# Mutating a nanobody against a bacterial zinc-finger protein

The target is a bacterial transcription factor zinc-finger domain-containing protein, or possibly one domain of it.

Target sequence: MNCPVCRKAMVVLELNQVEIDYCVACGGIWLDAGELELLLGNSGAKDDVLKSFTPDTGTKERKIRCPICSKKMIKVICGKENKVLIDRCPNNDGLWFDEGELYQIVKMGGLGENDKVTEMLKDMLGAHLFTDEHRRVRR

Starting nanobody, numbered sequentially along the chain: QVQLQESGGGLVQPGGSLRLSCAASGSISSFIAVGWYRQPPGKQREWVATIFSDGVIEYADSVKGRFAISRDNAKNTVYLQMNDLKPEDTAVYYCNAIGYSGFSWGQGTQVTVSS

Computed backbone of the complex, before any changes:
Amino acid sequence: MNCPVCRKAMVVLELNQVEIDYCVACGGIWLDAGELELLLGNSGAKDDVLKSFTPDTGTKERKIRCPICSKKMIKVICGKENKVLIDRCPNNDGLWFDEGELYQIVKMGGLGENDKVTEMLKDMLGAHLFTDEHRRVRR
Amino acid sequence: QVQLQESGGGLVQPGGSLRLSCAASGSISSFIAVGWYRQPPGKQREWVATIFSDGVIEYADSVKGRFAISRDNAKNTVYLQMNDLKPEDTAVYYCNAIGYSGFSWGQGTQVTVSS
Repeated sequence: MNCPVCRKAMVVLELNQVEIDYCVACGGIWLDAGELELLLGNSGAKDDVLKSFTPDTGTKERKIRCPICSKKMIKVICGKENKVLIDRCPNNDGLWFDEGELYQIVKMGGLGENDKVTEMLKDMLGAHLFTDEHRRVRR
Repeated sequence: QVQLQESGGGLVQPGGSLRLSCAASGSISSFIAVGWYRQPPGKQREWVATIFSDGVIEYADSVKGRFAISRDNAKNTVYLQMNDLKPEDTAVYYCNAIGYSGFSWGQGTQVTVSS
């Protein structure tokens, strides 16, 4: 499966027993239909996050194509207070998340800092290396 | 978790060369992918190059033809040969490994290209 943004091959990873596709070049993530629900597990805010999805008809950004069926994907807003814009296949093949977006969504879903999903997503981002206060290597 | 340690950074003149090394504390043959990222001063991290477990290699357009990634499984080390260095290549370079148990990042090595 190729990245819908970079066109480069993606790697298949396992995030707490859920298979994901990850782009090394841009850090984006593809989830098949139903996989976000599995990642959110039994978290207390799972239903709130899943109910918060609404189509975004206002964006004029270039639409990317589904890596499975090649149809133009729909921009979808997730969340109420901290809105996250993601891409959804119109044929319900799955969801595309730009770098960092899945982390934001699982946090909205109530997963704590010590949850395996949250920890792996932070590791993928290198959050301790690439913060706004990024620390230069002193030598 | 596997620990990664970068080395080989330094100060070099434009047009010069450096070879970065990323030494792993475990077998690199078990990783799905190993790659290099860099963070230029005051800028966001950018991807540089990756070598996948099947031997496929990918480069960012900005370094293609000048940089070469390779690995030595016996030494558990991945290399980045950087040729024809330019001032815009100045950054902290980070090694990254993707495995079944998660992601590992090195602590970074400074590369400075200055006349």

All structures and mutation effects here come from computer prediction, not from measurement.

## Trial 1: Phe103Leu

Phe103, in the nanobody's CDR3 loop, rests against the target's Leu13, Tyr22, Met120, Asp123 and Met124. With leucine in its place, the design is predicted to bind better, and it becomes the baseline.

Leu103 keeps only the contacts with Asp123 and Met124, but the pose shifts. The nanobody's Tyr100 now packs against target Val12 and Leu13, and its Glu58 against Lys8. The smaller side chain may let the rest of the binder settle more comfortably.

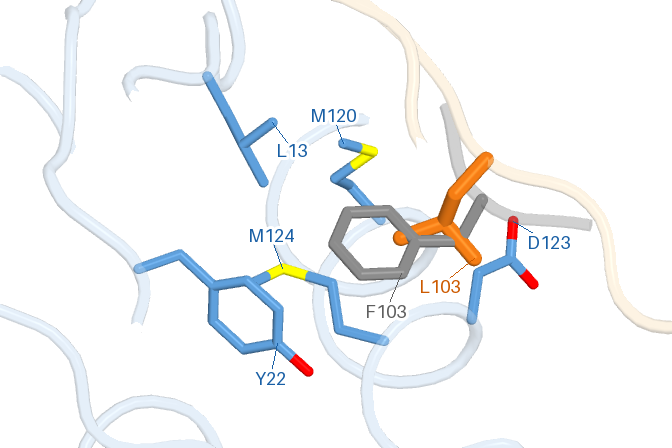
Phe103Leu near target Leu13, Tyr22, Met120, Asp123 and Met124, with the old side chain in gray, the new one in orange and target residues in blue. Only one of the repeated predictions is pictured each time, with dashes for its possible hydrogen bonds; the description keeps to bonds found in a majority of the models.

## Trial 2: Ile32Phe/Phe52His/Leu103Pro

Ile32 in CDR1 touches the target's Val11, Phe52 in CDR2 covers Val11 and Val24, and Leu103 meets Asp123 and Met124. Predicted binding is far worse, so the baseline stands.

The model cannot place this variant reliably, leaving no new contacts to read. Added bulk at 32, polarity at 52 and proline's constrained backbone at 103 are all possible causes.

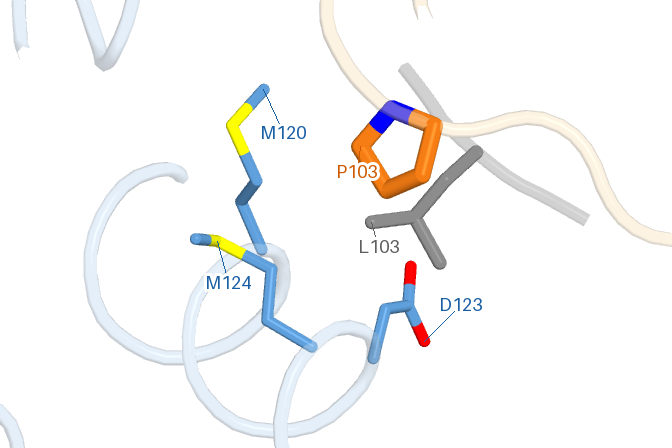
Leu103Pro beside target Met120, Asp123 and Met124.

## Trial 3: Phe52Leu/Ser101Thr/Leu103Ile

Phe52 lies on the target's Val11 and Val24, while in CDR3 Ser101 grazes Glu14 and Met120, and Leu103 contacts Asp123 and Met124. The variant is predicted to bind about as well as the baseline and is not kept.

Leu52 only brushes Ala9 and Val11, and Ile103 holds just Met124. However, Thr101 packs against Glu14, and the nanobody's Ile98 reaches Val24. Small gains and losses may cancel.

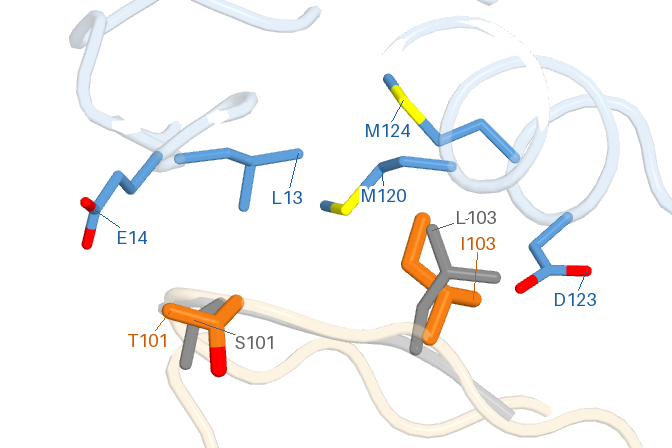
Leu103Ile and Ser101Thr with target Leu13, Glu14, Met120, Asp123 and Met124.

## Trial 4: Ile32Tyr/Tyr59Leu/Gly99Ser

Ile32 sits on the target's Val11. Tyr59 in CDR2 and Gly99 in CDR3 make only glancing contact, with Lys8 and Leu13 respectively. This combination is predicted to bind worse and is dropped.

Tyr32 merely skims Val11 and Val12, Leu59 has no consistent partner, and Ser99 still grazes Leu13. The nanobody's Leu103 trades Asp123 for Leu13 and Tyr22. A large ring may fit Val11 less well than isoleucine does, though that mutation is not isolated.

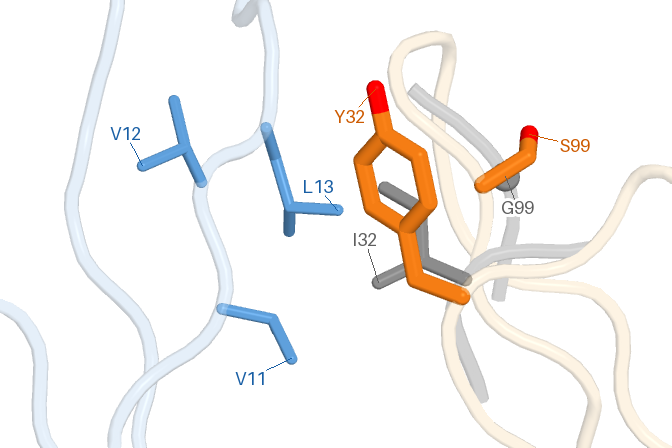
Ile32Tyr and Gly99Ser near target Val11, Val12 and Leu13.

## Trial 5: Gly99Gln/Tyr100Arg/Ser101Arg

Of these CDR3 neighbors, Gly99 brushes the target's Leu13, and Ser101 brushes Glu14 and Met120. Tyr100 lies along Val12, Leu13, Glu14 and Glu19, hydrogen bonding to Glu19 and, backbone to backbone, to Glu14. The triple mutant is predicted to bind better and becomes the new baseline.

Arg100 keeps the backbone bond and forms salt bridges with Glu14 and Glu19, while Arg101 adds another to Glu14. Gln99 still hardly touches Leu13, and the nanobody's Leu103 exchanges Asp123 for Tyr22. Positive charge facing two acidic strand residues is a likely explanation, but no single mutation can take the credit.

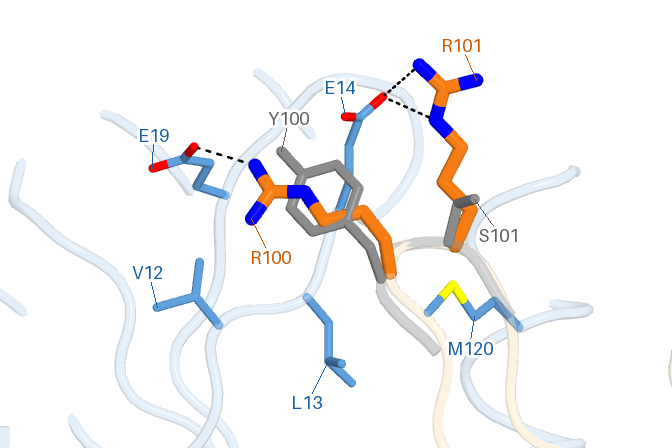
Tyr100Arg and Ser101Arg with target Val12, Leu13, Glu14, Glu19 and Met120.

## Trial 6: Thr50Met/Arg100Lys/Leu103Gly

Thr50 in CDR2 touches the target's Val24, Arg100 pairs with Glu14 and Glu19, and Leu103 rests on Tyr22 and Met124. The resulting design is predicted to bind far worse and is set aside.

Met50 still meets Val24. Lys100 keeps its packing and backbone bond with Glu14 but forms neither salt bridge, despite its charge. Gly103 only grazes Asp123. Weakening two CDR3 contact points together may explain the drop, and the longer residue at 50 could contribute.

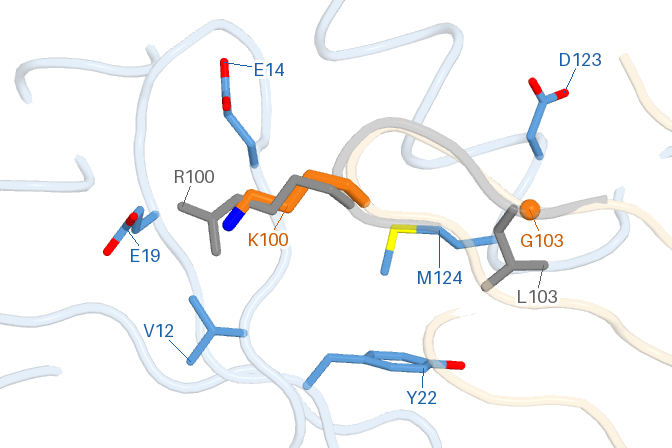
Arg100Lys and Leu103Gly with target Val12, Glu14, Glu19, Tyr22, Asp123 and Met124.

## Trial 7: Thr50Ile/Arg100Ser/Leu103Ile

The same positions change, again starting from Thr50 on target Val24, Arg100 on Glu14 and Glu19, and Leu103 on Tyr22 and Met124. The prediction is for worse binding, and the baseline stays.

Ile50 keeps Val24, and Ile103 adds Leu13 to leucine's partners, but Ser100 retains only the backbone bond to Glu14. The nanobody's Ile98 moves from Leu13 and Tyr22 to Val24, which its Phe52 loses. The short serine and the reshuffled hydrophobic packing could both be costly.

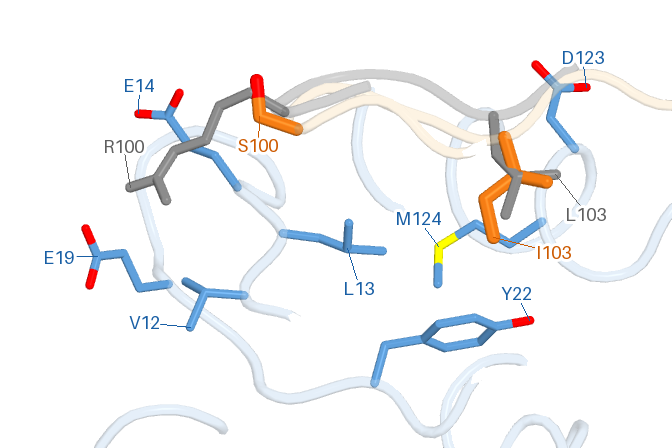
Arg100Ser and Leu103Ile with target Val12, Leu13, Glu14, Glu19, Tyr22, Asp123 and Met124.

## Trial 8: Thr50Gln/Arg100Met/Arg101Phe

Thr50 contacts the target's Val24, and the two arginines supply the salt bridges to Glu14 and Glu19. With all three replaced, the nanobody is predicted to bind far worse, so none of the mutations is kept.

Gln50 stays on Val24, Met100 packs against Leu13 and Glu14 with the backbone bond intact, and Phe101 leans on Glu14. The loop now offers the glutamates no positive charge, a plausible cause of the decline, although the change at 50 may share the blame.

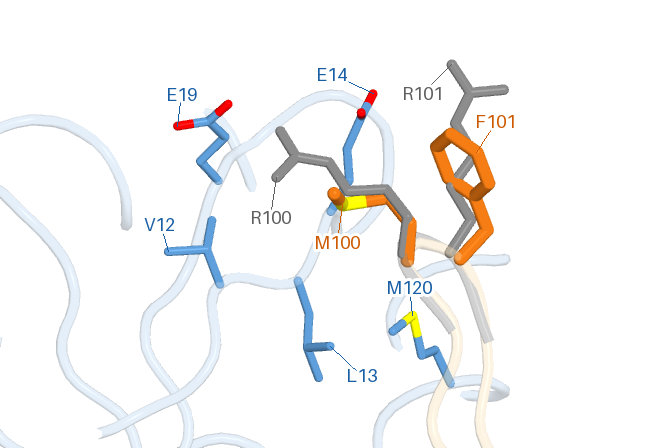
Arg100Met and Arg101Phe near target Val12, Leu13, Glu14, Glu19 and Met120.

## Trial 9: Ile57Thr

Ile57 in CDR2 has no consistent contact with the target. Threonine leaves predicted binding essentially unchanged and is not adopted. It finds no partner either, so the added polarity probably goes unnoticed at the interface.

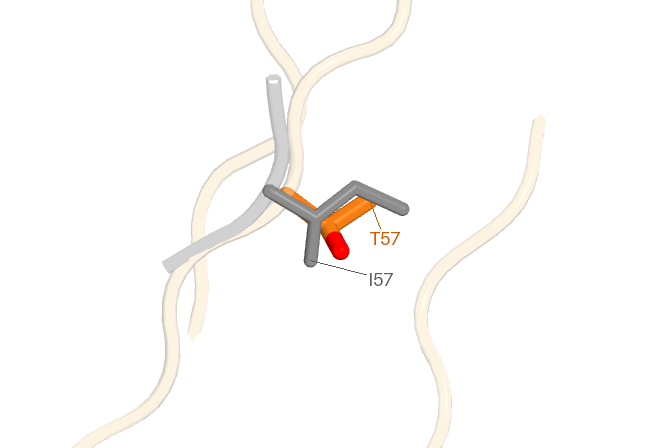
Ile57Thr, with no target residue close enough to draw.

## Trial 10: Tyr59Phe

Tyr59 just brushes the target's Lys8. Without its hydroxyl group, the design is expected to bind about the same, and the baseline stands. Phe59 makes the same faint contact, suggesting that the hydroxyl contributes little.

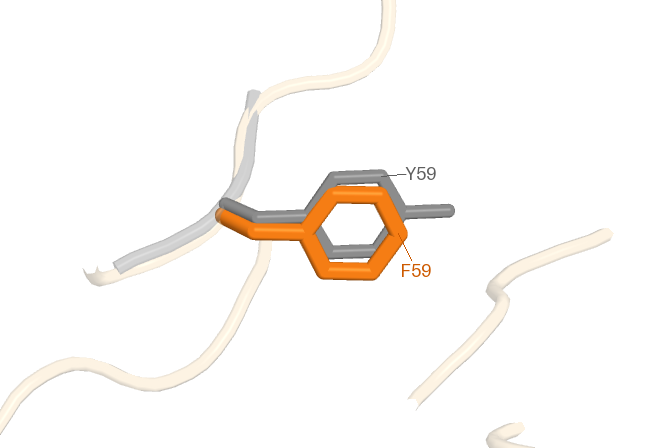
Tyr59Phe, with no target residue near enough to be shown.

## Trial 11: Tyr59Trp/Arg101Lys/Leu103Tyr

Tyr59 skims the target's Lys8, Arg101 forms a salt bridge with Glu14, and Leu103 packs against Tyr22 and Met124. This set is predicted to bind neither better nor worse and is not carried forward.

Trp59 remains peripheral, and Lys101 preserves the salt bridge, so either positive residue seems to serve. Tyr103 hydrogen bonds to Tyr22 and packs against it, Met120, Asp123 and Met124. The site evidently has room for a ring, but the extra contacts bring no net gain in this combination.

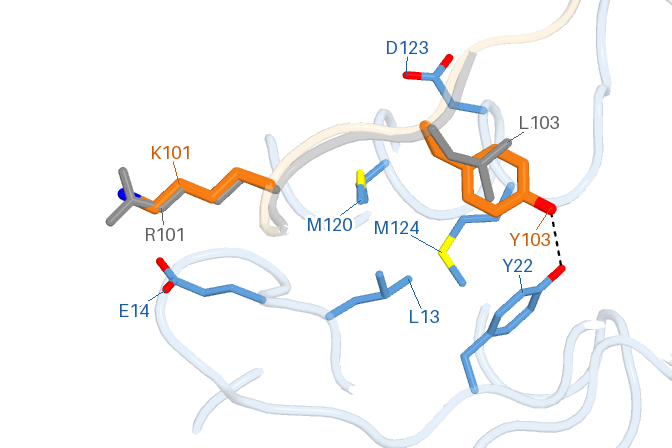
Leu103Tyr and Arg101Lys with target Leu13, Glu14, Tyr22, Met120, Asp123 and Met124.

## Trial 12: Tyr59Phe/Ile98Val/Leu103Ile

Tyr59 grazes the target's Lys8, Ile98 in CDR3 sits against Leu13 and Tyr22, and Leu103 against Tyr22 and Met124. Predicted binding again stays level, and the baseline is retained.

Phe59 and Ile103 keep their predecessors' contacts. The shorter Val98 only lightly touches Val11, Leu13 and Val24, and the nanobody's Arg100 stops packing against Glu19. Some loosening appears tolerable, perhaps because position 103 still holds its hydrophobic site.

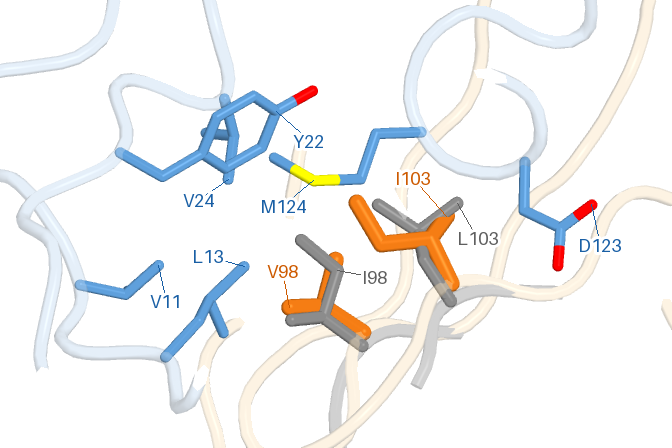
Leu103Ile and Ile98Val with target Val11, Leu13, Tyr22, Val24, Asp123 and Met124.

## Trial 13: Leu103Gly

Leu103 spans the target's strand residue Tyr22 and helix residue Met124. Removing its side chain gives a design predicted to bind worse, which is discarded.

Gly103 does little more than brush Asp123, and Arg100 loses its packing on target Glu19. The nanobody's Ile98 gains Val24 and its Trp105 gains a hydrogen bond to the Met124 backbone, without making up the difference. Lost hydrophobic packing and a more flexible loop are likely reasons. The decline is smaller than in trial 6, suggesting that the other mutations there also cost something.

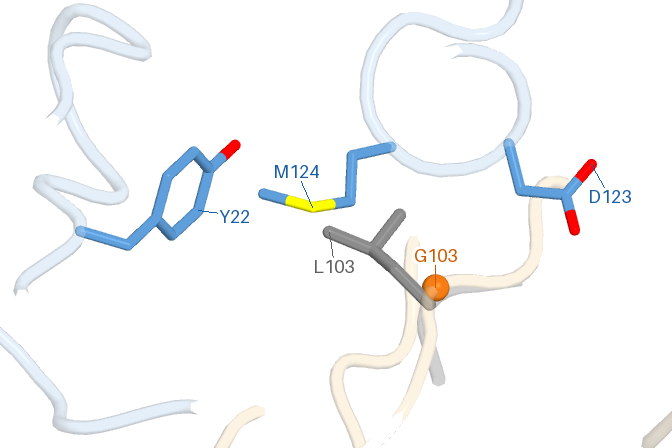
Leu103Gly beside target Tyr22, Asp123 and Met124.

## Trial 14: Arg100Met

Arg100 makes salt bridges with the target's Glu14 and Glu19, plus a backbone hydrogen bond with Glu14. The methionine variant is predicted to bind about equally well, so arginine stays.

Met100 loses both salt bridges but keeps the backbone bond and packs against Leu13 and Glu14. Charge at 100 thus seems dispensable, at least with a long side chain there and Arg101 next door. That points to Thr50Gln or Arg101Phe, alone or in combination with the other changes, as the trouble in trial 8.

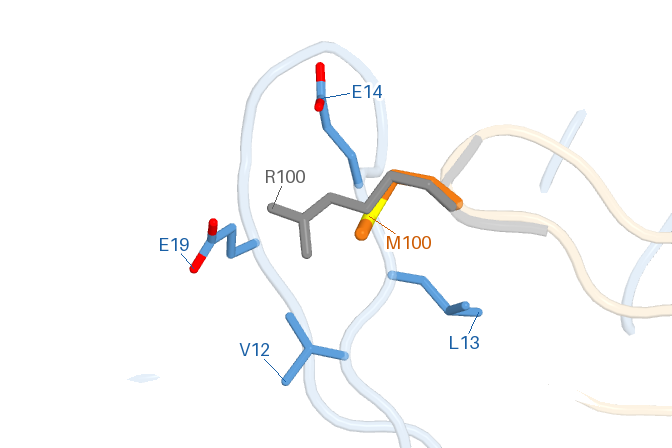
Arg100Met with target Val12, Leu13, Glu14 and Glu19.

## Trial 15: Thr50Asn

Thr50 packs against Val24 in a target loop. Asparagine here is predicted to bind worse and is not kept.

Asn50 still touches Val24, as Ile98 now does, while the nanobody's Glu58 loses its salt bridge to target Lys8. These contacts do not clearly explain the result. Since the designs with methionine, isoleucine and glutamine at 50 also fared worse, albeit with other mutations, threonine's compact, branched shape may matter more than polarity.

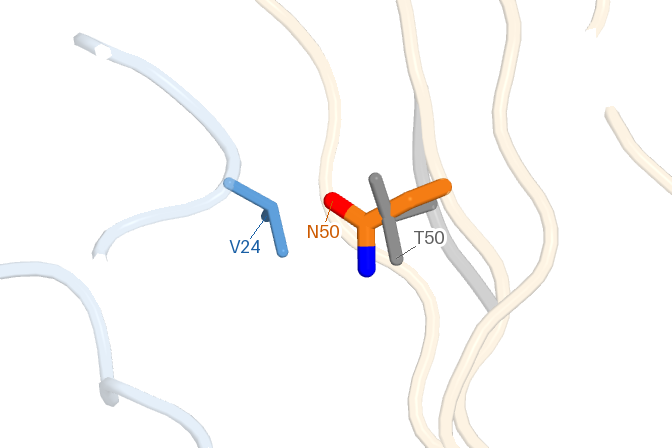
Thr50Asn next to target Val24.

## Trial 16: Glu58Gln

Glu58 in CDR2 packs against the target's Lys8 and forms a salt bridge with it. Neutralizing the charge makes no real difference to predicted binding, and the baseline stands.

Gln58 keeps the packing without the salt bridge. That ion pair appears to be worth little, so its loss probably does not account for trial 15.

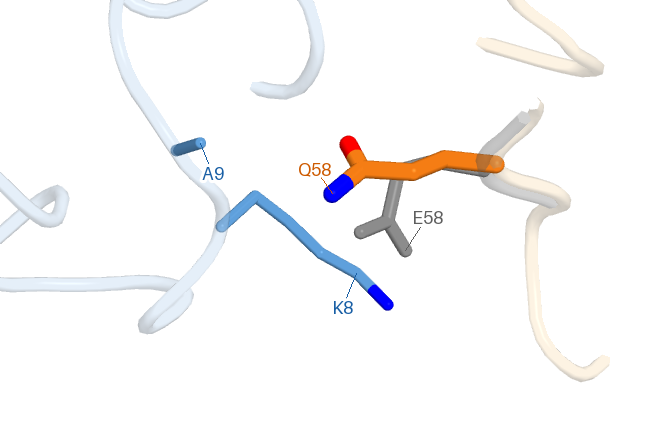
Glu58Gln near target Lys8 and Ala9.

## Trial 17: Gly102Glu

Gly102 in CDR3 lightly touches the target's Met120. With glutamate, the nanobody is predicted to bind much as before, and the mutation is not adopted. Glu102 also just grazes Met120, so the side chain probably sits mostly outside the interface.

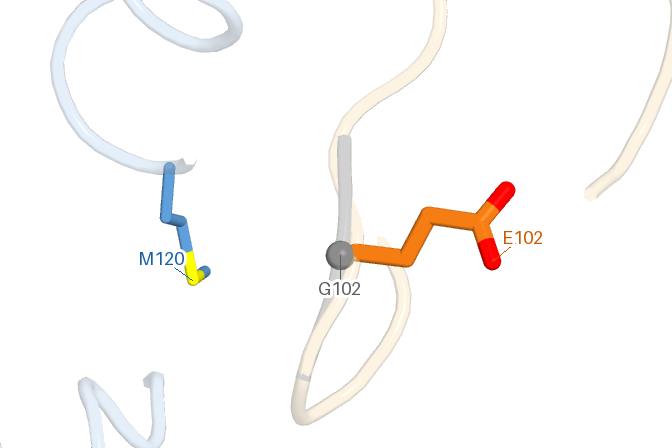
Gly102Glu beside target Met120.

## The best design and what the target wants

The best design comes from trial 5 and carries Gly99Gln/Tyr100Arg/Ser101Arg/Phe103Leu. It is predicted to bind far better than the starting nanobody, with a confidently modelled interface.

Final sequence: QVQLQESGGGLVQPGGSLRLSCAASGSISSFIAVGWYRQPPGKQREWVATIFSDGVIEYADSVKGRFAISRDNAKNTVYLQMNDLKPEDTAVYYCNAIQRRGLSWGQGTQVTVSS

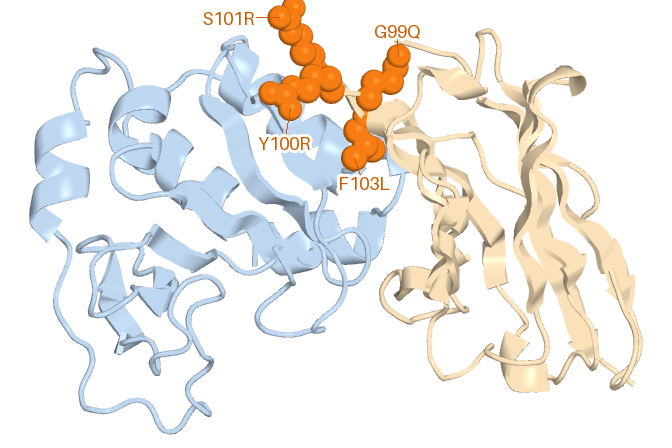
The final complex, with the target in pale blue, the nanobody in pale orange and side chains that differ from the start as orange spheres.

In CDR3, the predictions favor a substantial, largely hydrophobic side chain at 103 against the target's Tyr22 and Met124. Leucine improves on phenylalanine, and isoleucine and tyrosine appear tolerated in combinations. They also favor positive charge facing Glu14, with arginine or lysine at 101 and a long residue, arginine or methionine, at 100. Every residue modelled in contact at 100 keeps the backbone bond to Glu14.

Around the target's Val11, Leu13, Tyr22 and Val24, the favored design retains Ile32, Thr50, Phe52 and Ile98, with the evidence clearest for Thr50. The framework provides further contacts that were never tested by mutation. Its Tyr37 bonds to the Val24 backbone, Trp47 meets Lys8 and Ala25, and Arg45 pairs with target Glu99. Arg45, Tyr94 and Trp105 all pack against target Phe130.

Nanobody positions 57, 58, 59 and 102 look forgiving, but the changes tried there offer no gain. The predictions argue against glycine at 103 and against replacing Thr50. Less certainly, since these came with other mutations, they disfavor proline at 103, aromatic residues at 32, histidine at 52 and removing both positive charges from 100 and 101.